Mutating a nanobody against an anti-sigma factor antagonist

The target is an anti-sigma factor antagonist from Actinomycetes.

Target sequence: MHIRGDHAEVVVGGRLDVHSAADARTVLHAAVDAGVGDLLLDLSELDFWDATGLGVIMGVHRRAGRAGRRLVLRGVPPQLQRLLVATRLHRILAFEGGLAAESLPRV

Starting nanobody, numbered sequentially along the chain: QWQLVESGGGLVQAGGSLRLSCTASGFTFSIYNFGWYRQTAGNEREWVAFISSKGYTLYADSVKGRFTISRDNAKNTVYLQMNSLKPEDTAVYYCAARLGGRGPDSWGQGTPVTVSS

Co-folded model of the target and the binder:
Amino acid sequence: MHIRGDHAEVVVGGRLDVHSAADARTVLHAAVDAGVGDLLLDLSELDFWDATGLGVIMGVHRRAGRAGRRLVLRGVPPQLQRLLVATRLHRILAFEGGLAAESLPRV
Amino acid sequence: QWQLVESGGGLVQAGGSLRLSCTASGFTFSIYNFGWYRQTAGNEREWVAFISSKGYTLYADSVKGRFTISRDNAKNTVYLQMNSLKPEDTAVYYCAARLGGRGPDSWGQGTPVTVSS
Repeated sequence: MHIRGDHAEVVVGGRLDVHSAADARTVLHAAVDAGVGDLLLDLSELDFWDATGLGVIMGVHRRAGRAGRRLVLRGVPPQLQRLLVATRLHRILAFEGGLAAESLPRV
Repeated sequence: QWQLVESGGGLVQAGGSLRLSCTASGFTFSIYNFGWYRQTAGNEREWVAFISSKGYTLYADSVKGRFTISRDNAKNTVYLQMNSLKPEDTAVYYCAARLGGRGPDSWGQGTPVTVSS
């Protein structure tokens, strides 16, 4: 896992999984606490994620909400986007530019 | 008893460099996360940089590329290397320790930095 950014924008790349979750949570929570307004989380460099990694994203969303901030996702990998749609978490999370249409479930 | 002591501040010309130190005592340094903050008169403290217990770092946009936060667990010390200093970097600099919760758990006394043009 690599992670960089500031209180307004953080890039998470490589693996966001059970082995990196605690470190990712620590850095992302610090970014939430250090600023105001939207927090942009860029996932475009993400190579791998698991259920624990998704838990980190949801935890950051909740912490941002408690701080009066909004977590906004950028560059969500297609498989992760499909999972967020399938679990209806896309209704809770915000996305820069919206979700790709082919990833939405058919009604 | 927790203590954080900042040092290394002073007067420097614009374009110069300073290295701040923050020495911790009275707790297990290696499990804590640290940040540098700065404050000018009449303003709230502004976050500058962050370092996790594992060495992950974040920087405020205003200092990115000029400042470097680091830690030496053997010396119980956090550093802020400040390069290419500008007059707007003039402030009292504070280090802070954080293990959990919503904000810093402990603060140092501050070290003043003045950057003249």

Every structure and binding outcome here comes from computed models of the complex, not from measurement.

Step 1. With p.Tyr59Gln in place, predicted binding rises, and this becomes the best design so far. Binder residue 59, in the CDR2 loop, makes a backbone-to-backbone hydrogen bond with target Gly5 whichever side chain it carries. Elsewhere, binder Arg98 settles against target Ala30, while binder Lys64 loses its salt bridge to target Asp6. The benefit may be indirect, since the local contact is unchanged.

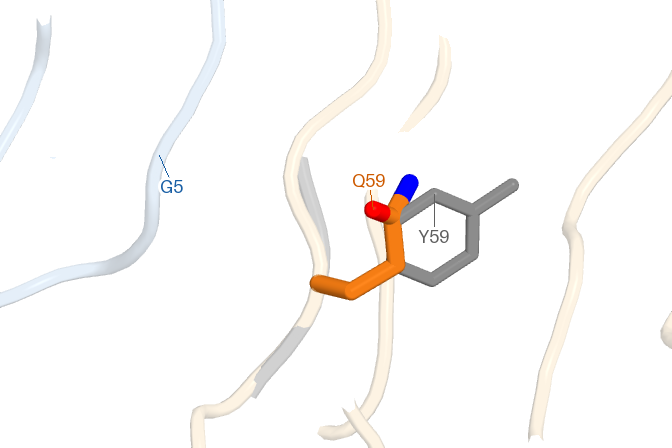
The p.Tyr59Gln mutation beside target Gly5, with the old side chain in gray, the new one in orange and the target in blue. Dashes in these pictures mark polar contacts in a single prediction; a bond that most other predictions lack is treated as absent in the text.

Step 2. When p.Leu58Glu is assessed, the binder is predicted to fall far short of the best design so far. Its CDR2 residue Leu58 rests against target Gly5, Val27 and Ala31, whereas the glutamate variant cannot be placed reliably on the target. Burying a negative charge against such a nonpolar patch is probably too costly. Leucine stays.

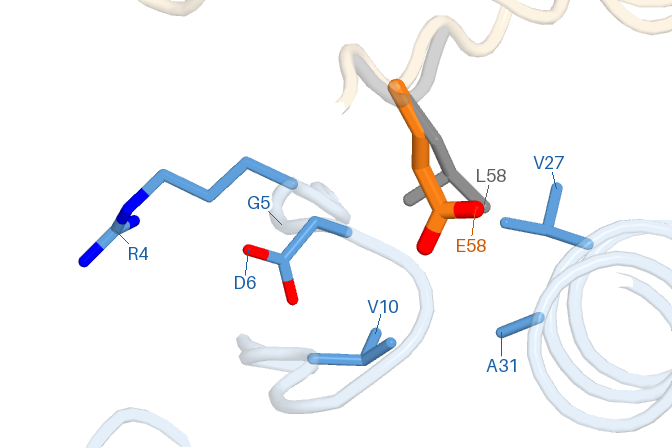
The p.Leu58Glu variant laid onto the earlier design's pose, near target Gly5, Val27 and Ala31.

Step 3. The binder is modified through p.Gly101Asp, and its predicted affinity rises. In the CDR3 loop, Gly101 offers just a backbone hydrogen bond to target Arg63. Aspartate keeps that bond and also reaches target His29, lying against it and hydrogen bonding to it. A short polar side chain finding an extra partner plausibly explains the gain, and the mutation is carried forward.

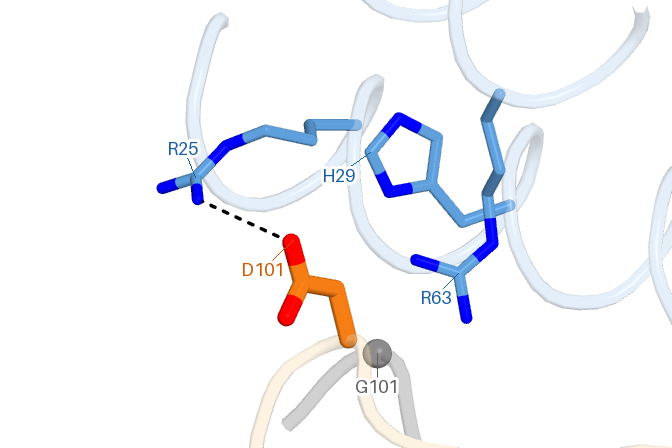
The p.Gly101Asp mutation with target Arg25, His29 and Arg63.

Step 4. The p.Gln59His + p.Arg98Phe form is predicted to grip the target less tightly than the best design so far, and is dropped. Histidine preserves the backbone bond to target Gly5. Binder Arg98 touches target Ala30 and forms a salt bridge with target Asp33, while phenylalanine finds no lasting contact. Those losses may outweigh relief from the like charge of target Arg63 nearby, though the two mutations are not tested separately.

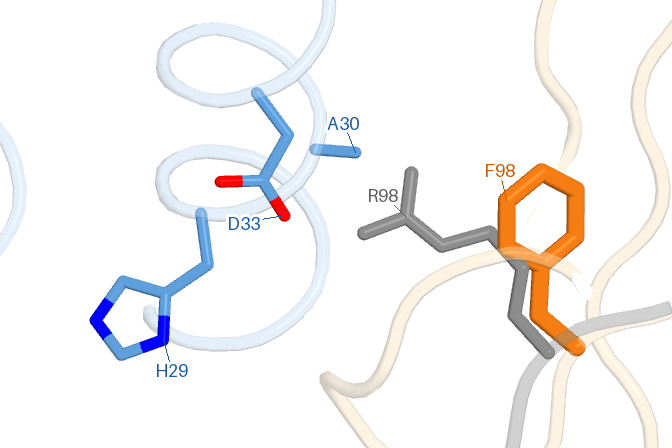
The p.Arg98Phe mutation with target His29, Ala30 and Asp33.

Step 5. Carrying p.Gly103Tyr + p.Asp105Gln, the binder is predicted to bind better than the best design so far, so both CDR3 mutations are kept. Binder Gly103 only grazes target Asp33 and Arg63, but tyrosine is large enough to lean on Asp33. Binder residue 105 has no stable contact before or after. The added packing is a plausible cause, although removing a negative charge at 105 could also contribute.

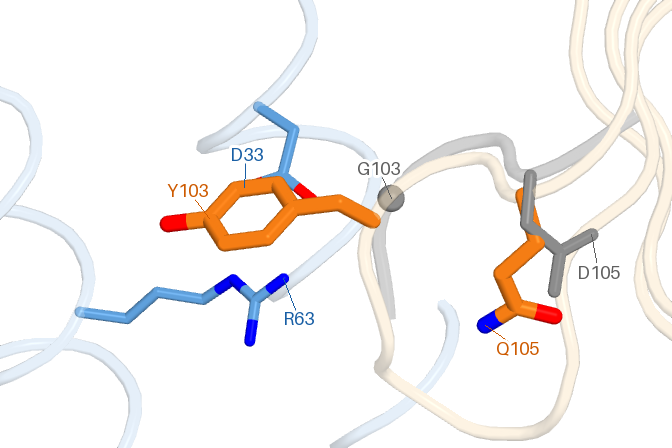
The p.Gly103Tyr + p.Asp105Gln pair with target Asp33 and Arg63.

Step 6. With p.Asn33Ser + p.Tyr103Lys in place, modelled binding stays about level, and the best design so far is unchanged. Binder residue 33, in CDR1, just brushes target Thr26 in either form. Lysine at 103 lies against target Asp33 as tyrosine does, with no salt bridge despite the opposite charges. This suggests that the contact does not require an aromatic ring.

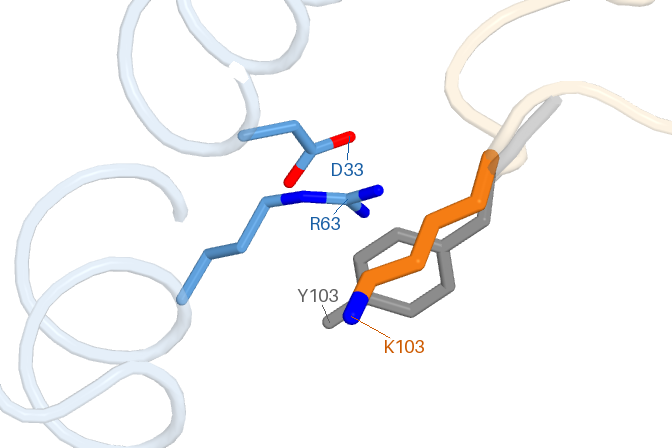
The p.Tyr103Lys mutation with target Asp33 and Arg63.

Step 7. Assessed with p.Phe50Leu + p.Tyr56Phe, the binder is predicted to underperform the best design so far by a wide margin. In CDR2, Phe50 covers target Val27 and Ala30, and Tyr56 spans target Met1, Ile3, Asp23 and Val27. The variant gives up a ring at one position and a hydroxyl at the other, and no convincing bound arrangement emerges. Either loss could be responsible, and neither mutation is kept.

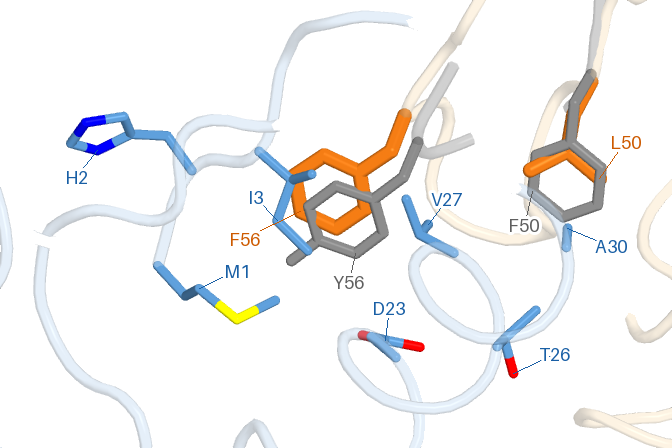
The p.Phe50Leu + p.Tyr56Phe pair among target residues including Met1, Ile3, Asp23, Val27 and Ala30.

Step 8. Modified through p.Lys54Arg, the binder holds roughly steady in computed affinity. Lysine and arginine at this CDR2 position both sit against target Asp23 and form a salt bridge with it. Either long, positively charged side chain seems to suit this acidic partner. With no clear gain, Lys54 remains.

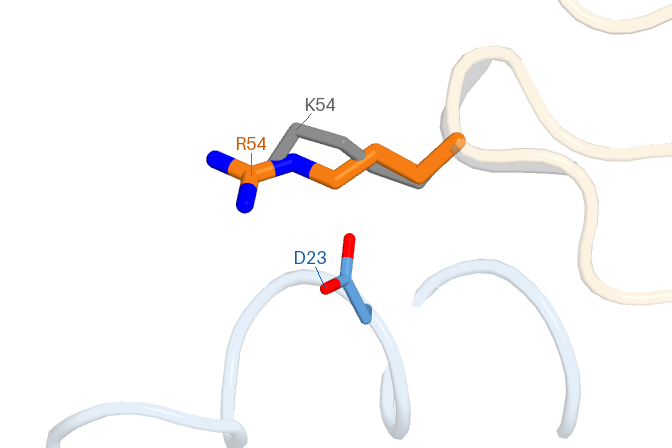
The p.Lys54Arg mutation beside target Asp23.

Step 9. The p.Asn33Ser + p.Lys54Gly form is expected to hold the target less tightly than the best design so far, and is set aside. Binder residue 33 again only skims target Thr26. Glycine at 54 loses the salt bridge and nearly all contact with target Asp23. That looks like the more probable cause, although neither mutation is tested alone.

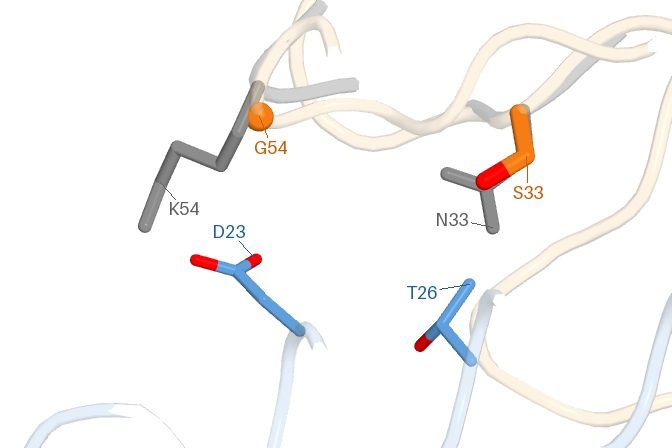
The p.Asn33Ser + p.Lys54Gly pair with target Asp23 and Thr26.

Step 10. Carrying p.Lys54Tyr, the binder is predicted to bind far worse than the best design so far. Tyrosine cannot replace lysine's charge pairing with target Asp23, and the complex has no dependable model. The drop is larger than for the glycine-containing variant, so a bulky ring may add a problem of fit to the loss of charge. Lysine is retained.

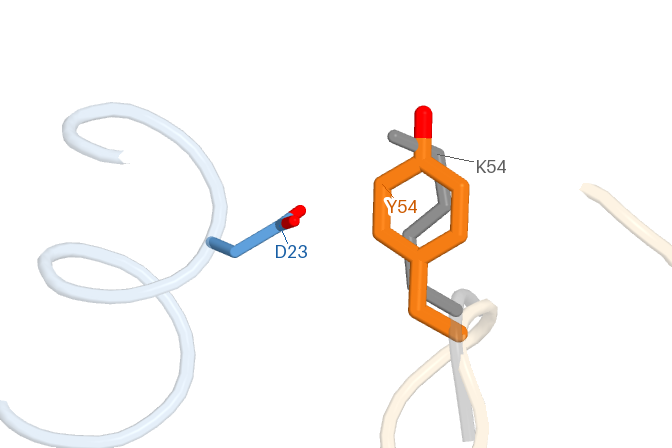
The p.Lys54Tyr mutation beside target Asp23.

Step 11. With p.Gly100Asn in place, predicted binding falls, so glycine stays. Binder Gly100, in CDR3, lightly touches target Thr26, and asparagine makes no consistent contact. So small a difference does not explain the result. Perhaps the loop needs a backbone shape that glycine adopts more easily.

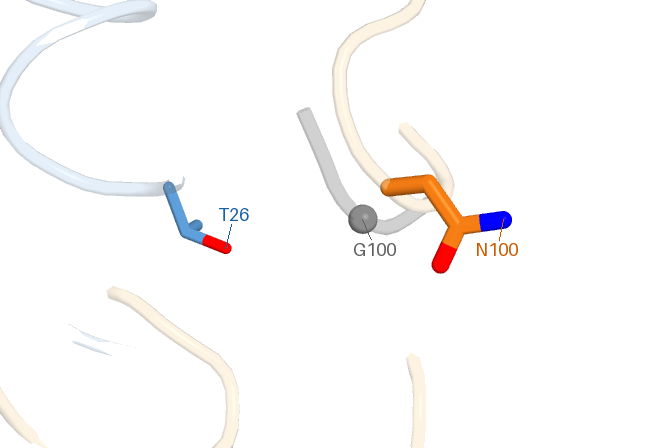
The p.Gly100Asn mutation near target Thr26.

Step 12. On assessment of p.Phe50Tyr, the binder trails far behind the best design so far in predicted binding, and the mutation is discarded. The ring still meets target Val27 and Ala30, but binder Lys54 no longer packs against target Asp23. The only chemical addition is a hydroxyl, which may be hard to accommodate on this nonpolar stretch of helix and may nudge CDR2 out of position.

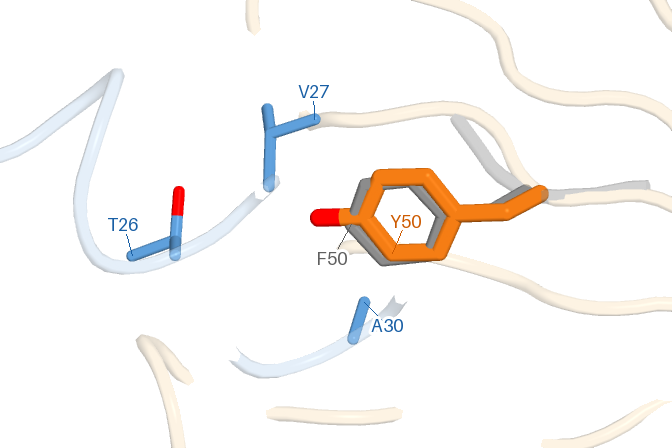
The p.Phe50Tyr mutation with target Thr26, Val27 and Ala30.

Step 13. The binder is altered through p.Phe50Ser, and its predicted affinity falls sharply. Small, polar serine replaces the ring that covers target Val27 and Ala30, and the variant finds no trustworthy position on the target. It probably leaves a gap where hydrophobic surfaces otherwise meet. Phenylalanine is kept.

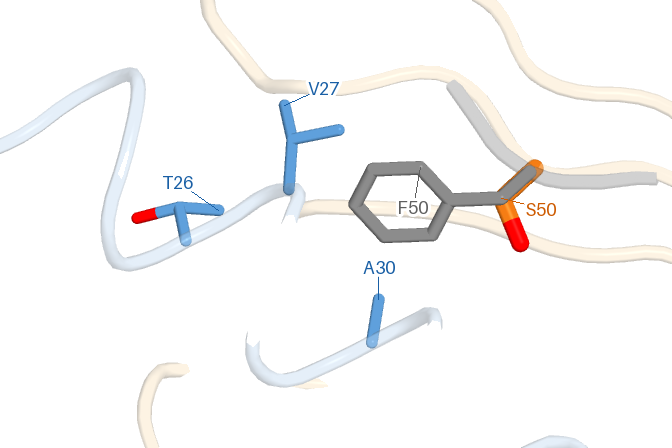
The p.Phe50Ser variant laid onto the earlier design's pose, with target Thr26, Val27 and Ala30.

Step 14. The p.Phe50Leu + p.Gly100Tyr form has a far weaker predicted grip than the best design so far, and goes no further. It removes both the ring over target Val27 and Ala30 and the glycine beside target Thr26, and its placement is too uncertain to reveal new contacts. Leu50 also appears in step 7, which casts suspicion on it, but step 11 suggests that replacing Gly100 can carry its own cost.

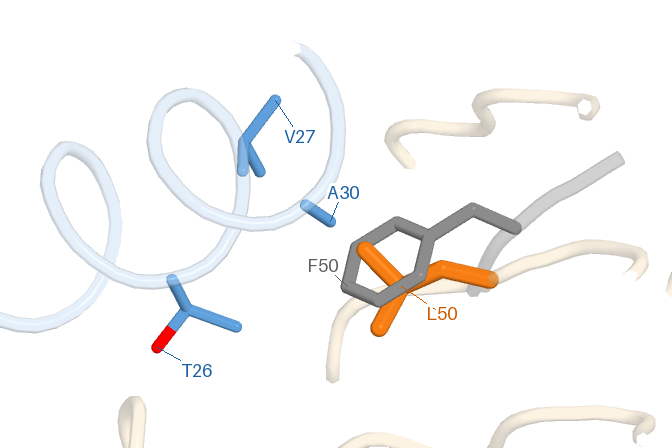
The p.Phe50Leu mutation with target Thr26, Val27 and Ala30.

Step 15. Carrying p.Phe50Met, the binder is modelled as binding far worse than the best design so far. Methionine reaches target Ala30 but loses Val27, and a restored salt bridge between binder Lys64 and target Asp6 does not compensate. Being hydrophobic is apparently not enough here: the broad, flat shape of phenylalanine seems to matter too, and it stays.

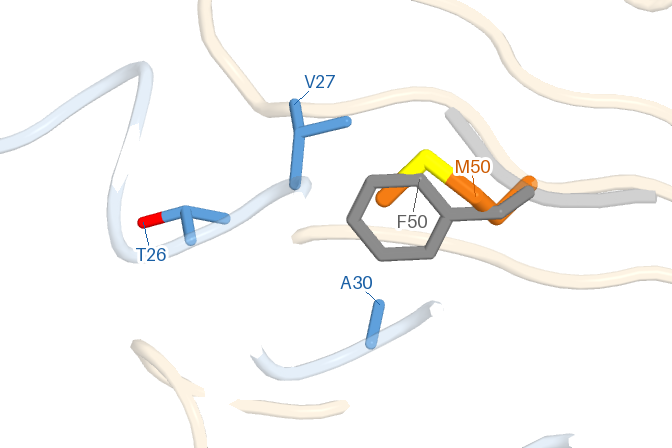
The p.Phe50Met mutation with target Thr26, Val27 and Ala30.

Step 16. With p.Leu58Val + p.Tyr103Met in place, computed binding falls steeply, and both are rejected. In the best design so far, Leu58 nestles among target Arg4, Gly5, Val27 and Ala31, while Tyr103 rests on target Asp33. The variant yields no credible complex. Since position 103 appears to tolerate lysine, valine's shorter reach is the likelier problem, but this pair cannot settle the question.

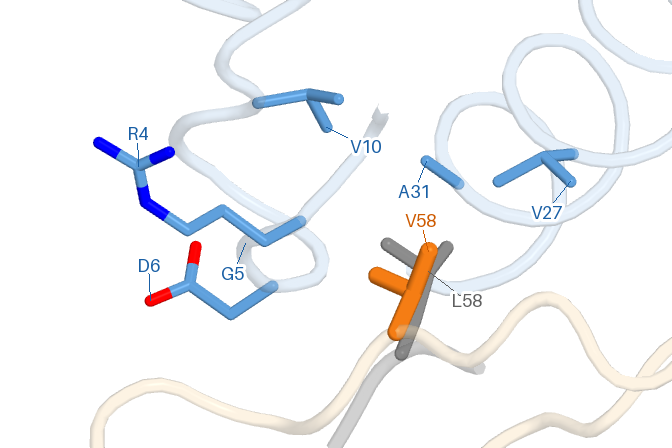
The p.Leu58Val mutation among target residues including Arg4, Gly5, Val27 and Ala31.

Step 17. Assessed with p.Lys54Ala + p.Tyr56Ile, the binder is predicted to perform far below the best design so far, which stands. Alanine loses the salt bridge and scarcely reaches target Asp23. Isoleucine keeps target Val27 but gives up tyrosine's contacts with Met1, Ile3 and Asp23. Both mutations thin out the same part of the interface, so they may share the blame.

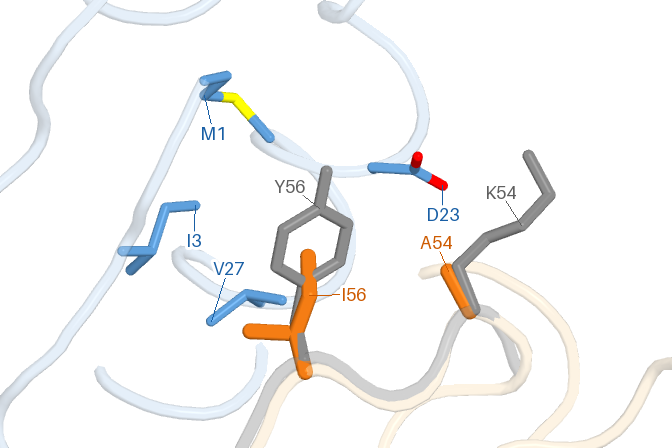
The p.Lys54Ala + p.Tyr56Ile pair with target Met1, Ile3, Asp23 and Val27.

Step 18. Through p.Gln59Tyr the binder regains its starting residue, and its predicted affinity falls. The backbone bond to target Gly5 is present either way, so this contact does not account for the difference. The result agrees with step 1, showing that the preference for glutamine survives the CDR3 changes. Gln59 remains.

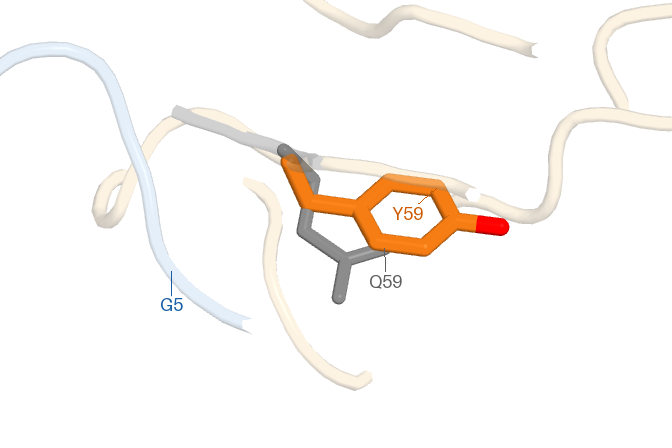
The p.Gln59Tyr mutation beside target Gly5.

Step 19. The p.Thr57Trp + p.Arg102Gln form is predicted to grip about as tightly as the best design so far, and is not adopted. Binder residue 57 only skirts target Ile3 and Arg4, even as tryptophan. Binder residue 102 loses a faint contact with target Asp33 and keeps one with Arg63. Both side chains appear peripheral, which would explain why such large chemical changes matter so little.

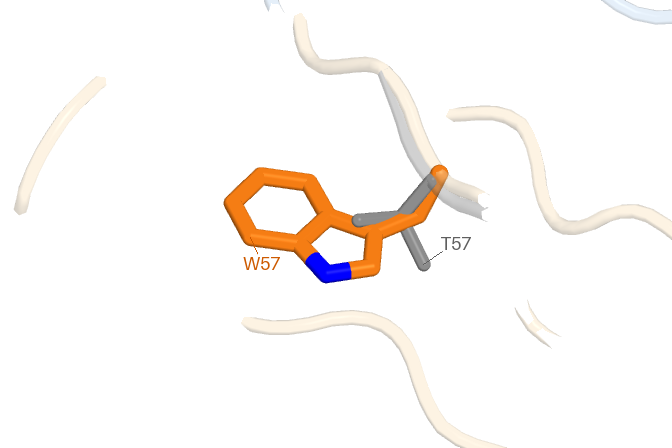
The p.Thr57Trp mutation, with no target residue close enough to be drawn.

The best design overall comes from step 5 and carries p.Tyr59Gln + p.Gly101Asp + p.Gly103Tyr + p.Asp105Gln. It is predicted to bind far better than the start, with moderate confidence in the modelled interface.

Final sequence: QWQLVESGGGLVQAGGSLRLSCTASGFTFSIYNFGWYRQTAGNEREWVAFISSKGYTLQADSVKGRFTISRDNAKNTVYLQMNSLKPEDTAVYYCAARLGDRYPQSWGQGTPVTVSS

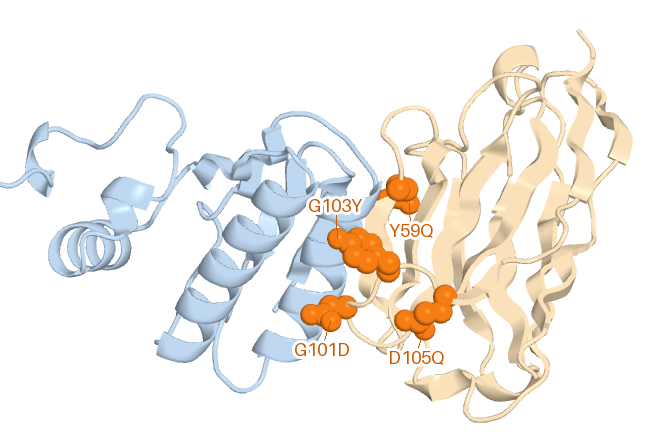
The final complex, with the target in pale blue, the binder in pale orange and side chains that differ from the start as orange spheres.

For this target, the predictions favor a closely fitted hydrophobic center against the helix bearing Val27, Ala30 and Ala31. Binder position 50 does best with phenylalanine and 58 with leucine, while the large ring of Tyr56 extends the packing to target Met1 and Ile3. The binder's framework residue Trp47 also lies against target Asp6, His7 and Ala34, though it is never varied.

Around that center, the models favor matched polar partners: lysine or arginine at binder position 54 for target Asp23, aspartate at 101 for target His29, and probably arginine at 98 for target Asp33. A side chain at 103 long enough to reach Asp33 may also help. Glutamine at 59 and glycine at 100 are preferred for reasons the contacts leave unclear.

The changes to avoid, according to the predictions, are a negative charge at 58, loss of the positive charge at 54, and even conservative replacements of Phe50. Trimming Tyr56 or Leu58 also looks risky, though that evidence comes only from paired mutations.